# Designing a nanobody against an archaeal DUF3795 protein

The target is a DUF3795 domain-containing protein from Archaea, possibly a single domain of it. Its site spans helices and loops, mixing tryptophans and leucines with polar side chains and exposed backbone. All structures and binding outcomes here are computed, with no experimental measurements behind them.

Target sequence: MKAPSVRMAACGLDCQTCSLRTFPFDSEAAEEALSWYRKQGWLEEGEGVEEAVVKGLYCKGCHGPRNEHWSPDCWILACCVDARNLDTCTECREFPCKRLLDWSEGNEAYSQALRNLHSISKDFAGREY

Starting nanobody: QVQLQESGGGLVQAGGSLRLSCATSTHMFGFINEAWFRQAPGKEREFVAVLRFNSGRTDYANSVKNRFTISRDNAKNTVYLQMNSLKPEDTAVYYCAASPPRIDYRKEESYKNWGQGTQVTVSS

Numbering runs sequentially along each chain, not by an antibody scheme. Residues belong to the nanobody unless labelled as the target's. Each round mutates the parent, the best design so far.

## Round 1: S55D

S55 in CDR2 hydrogen-bonds to target D73 and rests against it. The predicted effect of S55D on binding is unfavorable. The mutant has no reliable docked model, plausibly because it places one negative charge beside another. The parent stays.

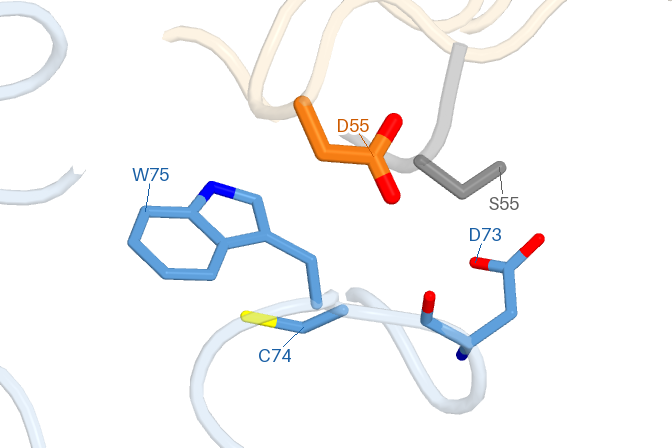
S55D beside target D73, C74 and W75, with the old side chain gray, the new one orange and target residues blue. Each close-up shows one of several predicted models, with close polar atoms joined by dashes; the text follows the consensus of the predictions, so the two can differ.

## Round 2: G30F, N54Y and S55Y

G30 in CDR1 grazes target W36 and W70, while in CDR2, N54 lies against target C74 and S55 bonds to target D73. When all three become aromatic, predicted binding declines sharply. No dependable pose emerges. The rings may crowd the interface, though none can be blamed individually, and all are dropped.

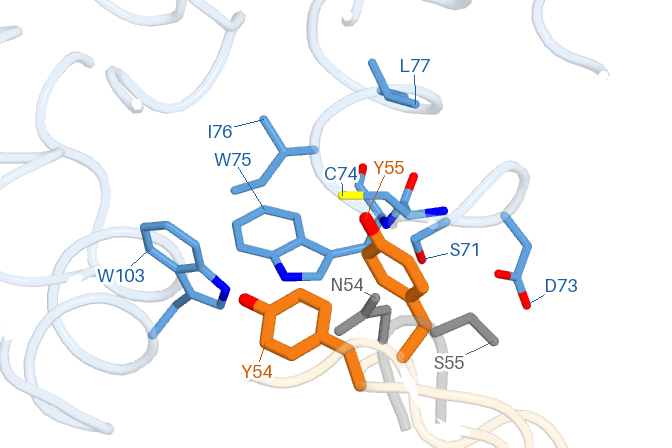
N54Y and S55Y, overlaid on the parent's pose, near target D73, C74 and W75.

## Round 3: S55T

S55T keeps the hydroxyl that bonds to target D73 and adds a methyl group. The mutant's predicted binding is diminished, and its placement is uncertain. A hydroxyl alone is evidently not enough, perhaps because there is little room for a branch. Serine stays.

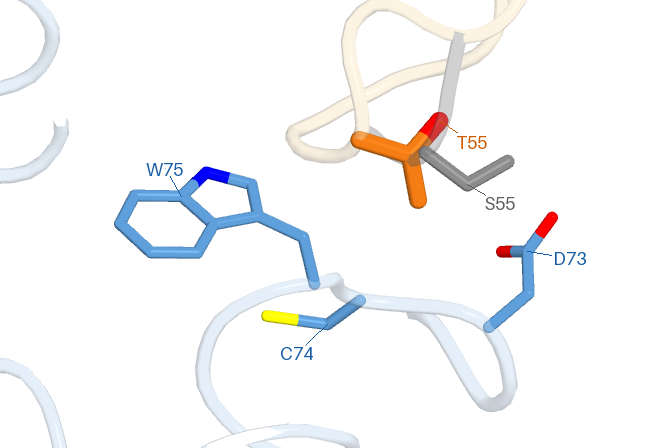
S55T with target D73, C74 and W75.

## Round 4: I103F

I103 in CDR3 has no consistent contact with the target. With I103F, modelled binding is improved. The ring packs against target L57, and R102 gains a hydrogen bond to the backbone of target E68. Phenylalanine probably reaches a hydrophobic surface that isoleucine cannot. This mutant becomes the parent.

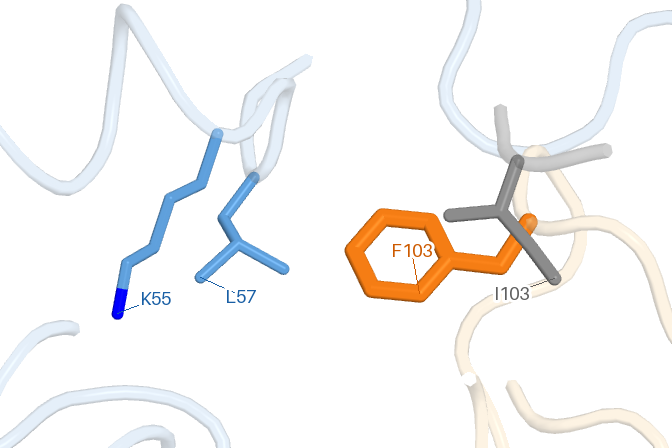
I103F with target K55 and L57.

## Round 5: N54D, F103Y and K112V

N54 touches target C74 and hydrogen-bonds to target W103 and, backbone to backbone, target W75. In CDR3, F103 covers target L57, and K112 lies against target G41 and W42. The computed verdict on the three mutations is strongly unfavorable.

D54 keeps the target C74 contact but exchanges its hydrogen bonds for one to target S71. Y103 leaves target L57 and bonds to the backbone of target K55, while V112 packs where lysine did. Lost packing and a new negative charge near target D73 could both contribute. The parent stays.

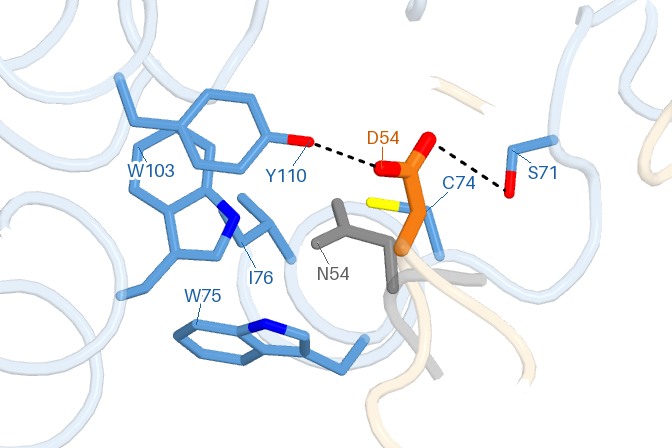
N54D among target S71, C74, W75 and W103.

## Round 6: P100I, R102H and F103N

In CDR3, P100 sits against target W42, L57 and W70, and F103 also touches target L57. R102 bonds to the target backbone at G56, Y58, E68 and H69. When these mutations enter the parent, predicted binding falls steeply. The complex cannot be modelled reliably. Losing the proline's rigidity and the phenyl ring may undo the hydrophobic fit, but the effects are inseparable. None is kept.

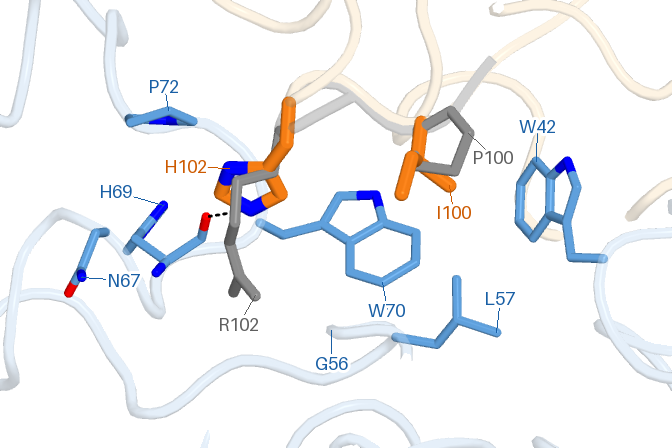
R102H and P100I with target W42, G56, L57, H69 and W70.

## Round 7: P101V and R102E

P101 rests on target W70 and S71, and R102 donates hydrogen bonds to the nearby target backbone. The double mutant's expected binding is greatly diminished, with no trustworthy pose. Valine may loosen CDR3, and glutamate would face backbone carbonyls and the acidic target E68. Both are discarded.

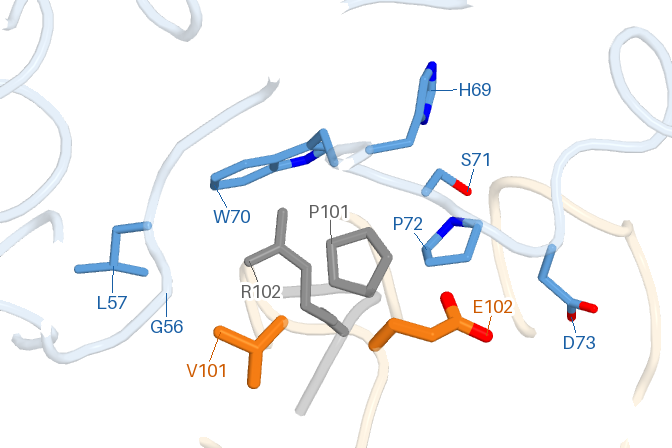
R102E and P101V, overlaid on the parent's pose, near target H69, W70, S71 and P72.

## Round 8: F29L, F31N and P101I

In CDR1, F29 has no persistent contact in this parent, while F31 packs against target L20 and W70 and bonds to the latter through its backbone. P101 touches target W70 and S71. With the three mutations, predicted binding is severely weakened, and the docking is unresolved. Altering two neighbors of target W70 at once is a plausible cause. The parent stays.

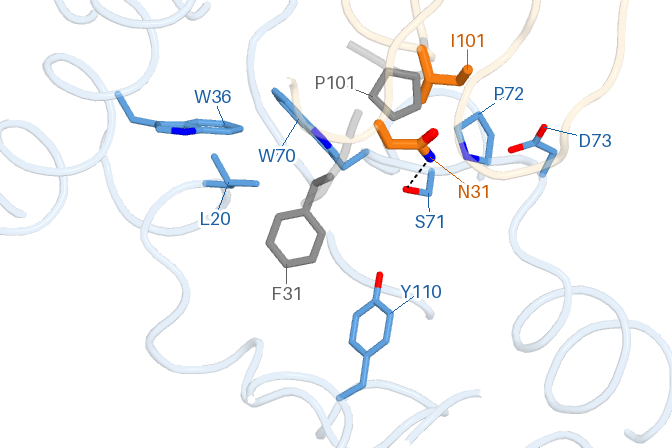
F31N and P101I around target L20, W36, W70 and S71.

## Round 9: F29Y and F53W

F29 makes no steady contact, whereas F53 in CDR2 touches target S71 and Y110 and bonds to the former through its backbone. The predicted effect of the pair is neutral. Y29 only brushes target L20 and Y110, W53 has no lasting contact, and N54 and R102 each lose a hydrogen bond. The contacts do not explain why these losses cost so little. Neither mutation is adopted.

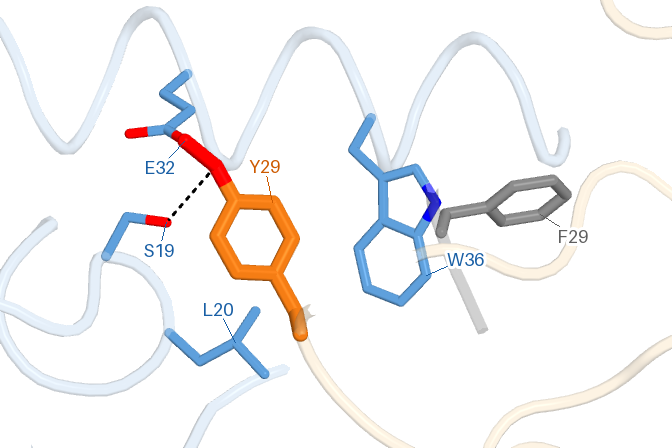
F29Y near target L20 and W36, with the parent overlaid on the mutant's pose.

## Round 10: G30P and S99I

G30 has no stable contact here, and S99 in CDR3 just grazes target W42. When both are replaced, predicted binding improves. P30 packs against target Y110, while I99 makes no regular contact. Elsewhere, N54 gains packing on target S71 as F53 loses its hold there. Proline may stiffen CDR1 while adding nonpolar surface, though neither mutation is tested alone. Both are carried forward.

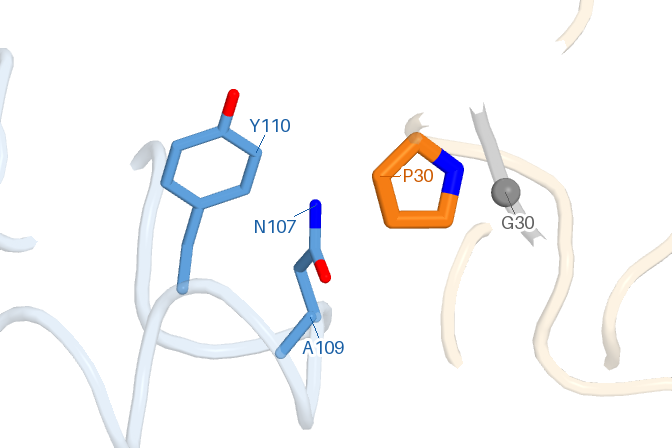
G30P with target N107, A109 and Y110.

## Round 11: F29D

In the new parent, F29 lies against target N107. The F29D mutant's computed binding is greatly diminished. Aspartate finds no steady partner, the nanobody shifts, and N54 loses its backbone bond to target W75. Since tyrosine was tolerated in an earlier pair, this position probably suits a ring better than a short, charged group. Phenylalanine stays.

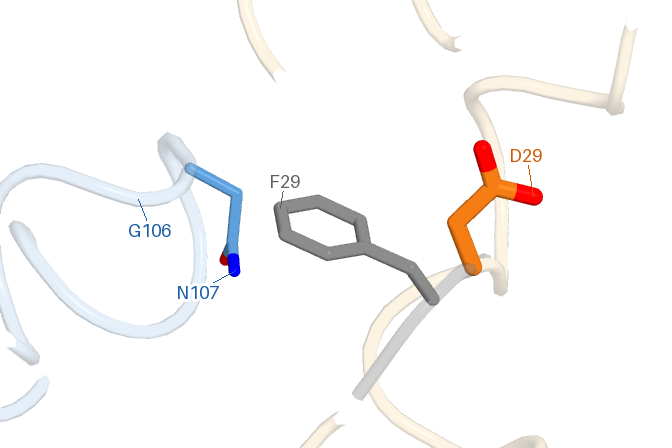
F29D beside target G106 and N107.

## Round 12: R102K

R102 now bonds to the target backbone at G56, Y58 and N67, and its packing includes target E68, W70 and P72. With R102K, modelled binding is weakened. In a shifted pose, lysine keeps the bonds to target G56 and Y58 and pairs its backbone with target W70, but packs only on target P72. It may pay the cost of ordering a long side chain without arginine's broad contact. The parent stays.

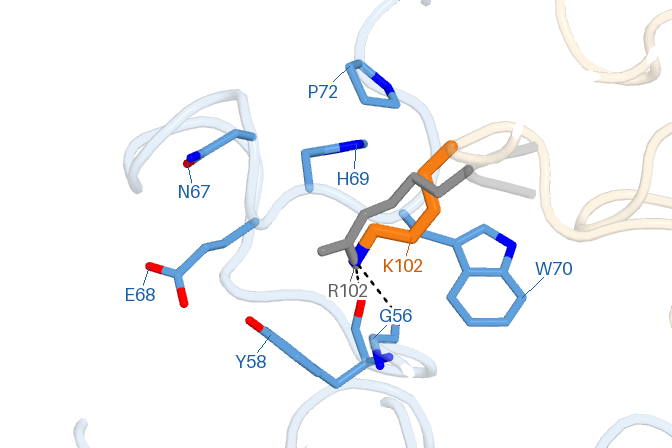
R102K with target G56, Y58, N67, W70 and P72.

## Round 13: F53P, N54A and R102S

F53 packs on target W103. N54 touches target C74 and bonds to target S71, Y110 and the W75 backbone, while R102 reaches across target G56, Y58 and N67. The computed call on this combination is favorable.

The pose shifts, and P53 only skims target W103. A54 retains the target C74 contact and W75 backbone bond, while S102 pairs its backbone with target W70 and touches target P72. M28 now meets target N107, and F29 meets target L13. Smaller side chains may let the loops settle more closely, although no single mutation can take the credit. All three enter the parent.

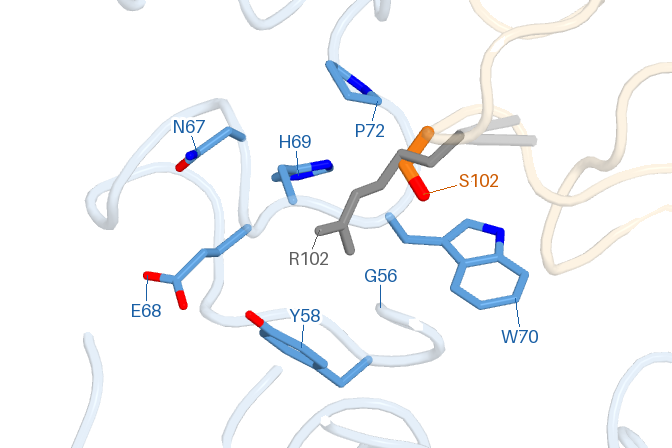
R102S with target G56, Y58, W70 and P72.

## Round 14: S55N and S102W

S55 bonds to target D73, and S102 contacts target W70 and P72. When both are enlarged, predicted binding drops sharply. N55 keeps the hydrogen bond but not the packing. W102 lies against target G56, L57 and W70, yet the backbone pairing disappears and P100 loses target W70. The bulky ring may displace CDR3, with N55 possibly adding to the cost. Both serines stay.

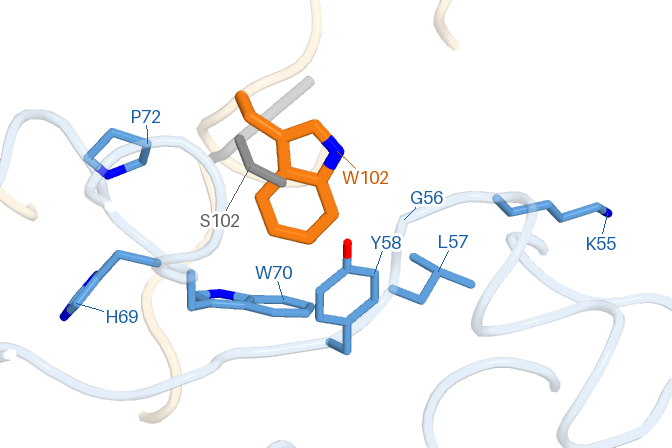
S102W among target G56, L57, W70 and P72.

## Round 15: H27W, P53V and P100I

H27 in CDR1 grazes target W36, P53 grazes target W103, and P100 nestles against target W42, L57 and W70. The triple mutant's predicted binding is greatly diminished, and no credible pose is found. P100I also appears in round 6, making it a suspect, though it is never isolated. The parent stays.

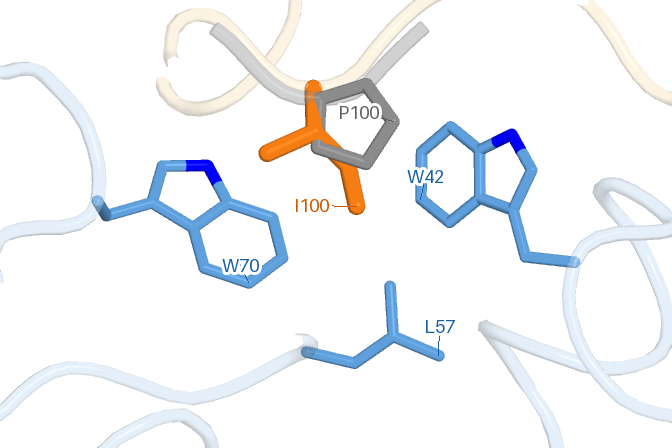
P100I with target W42, L57 and W70.

## Round 16: H27F

H27 makes only slight contact with target W36. With H27F, expected binding is weakened. The ring does pack against that tryptophan, but V2 loses target K39, F29 loses target A109 and S102 loses target P72. Other contacts form too, so the cause is unclear. Histidine stays.

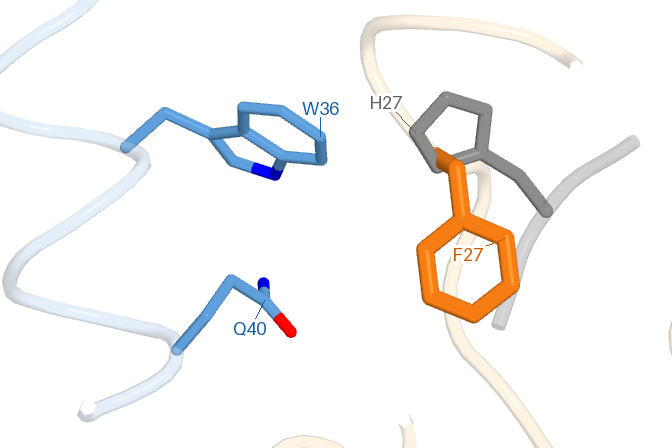
H27F beside target W36 and Q40.

## The final design

The best design comes from round 13 and carries G30P, F53P, N54A, S99I, R102S and I103F. It is predicted to bind far better than the starting nanobody, with a confidently modelled interface.

Final nanobody: QVQLQESGGGLVQAGGSLRLSCATSTHMFPFINEAWFRQAPGKEREFVAVLRPASGRTDYANSVKNRFTISRDNAKNTVYLQMNSLKPEDTAVYYCAAIPPSFDYRKEESYKNWGQGTQVTVSS

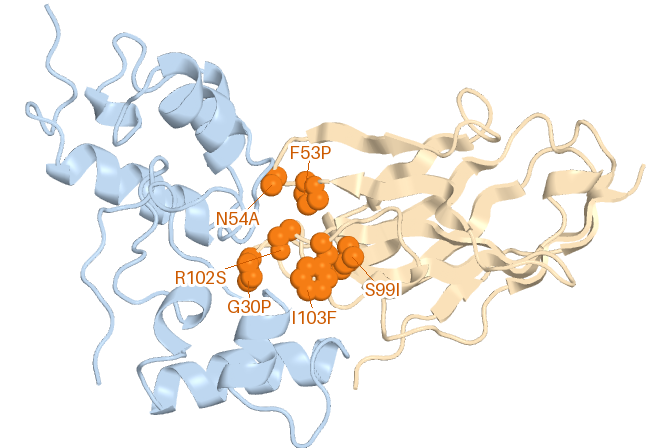
The final complex, with the target pale blue, the nanobody pale orange and the mutated side chains as orange spheres.

## What this target wants

The predictions favor nonpolar cover for the target's tryptophans and leucines. In CDR3, P100 and P101 sit against target W70, and F103 covers target L57, the only gain traced to a single mutation. In CDR1, F29 meets target L13 and A109, P30 meets target L20, W36 and W70, F31 meets target W103 and Y110, and I32 meets target W36 and W42.

Along the target loop from W70 to W75, the models favor small residues: serine at 55 for target D73, and alanine at 54 and serine at 102 making backbone hydrogen bonds. The last two are supported only together with P53.

The predictions argue against aspartate at 29 or 55, threonine at 55, phenylalanine at 27 and lysine in place of R102. Combinations that replace P100 or P101, or put large rings at 54, 55 or 102, also fare poorly.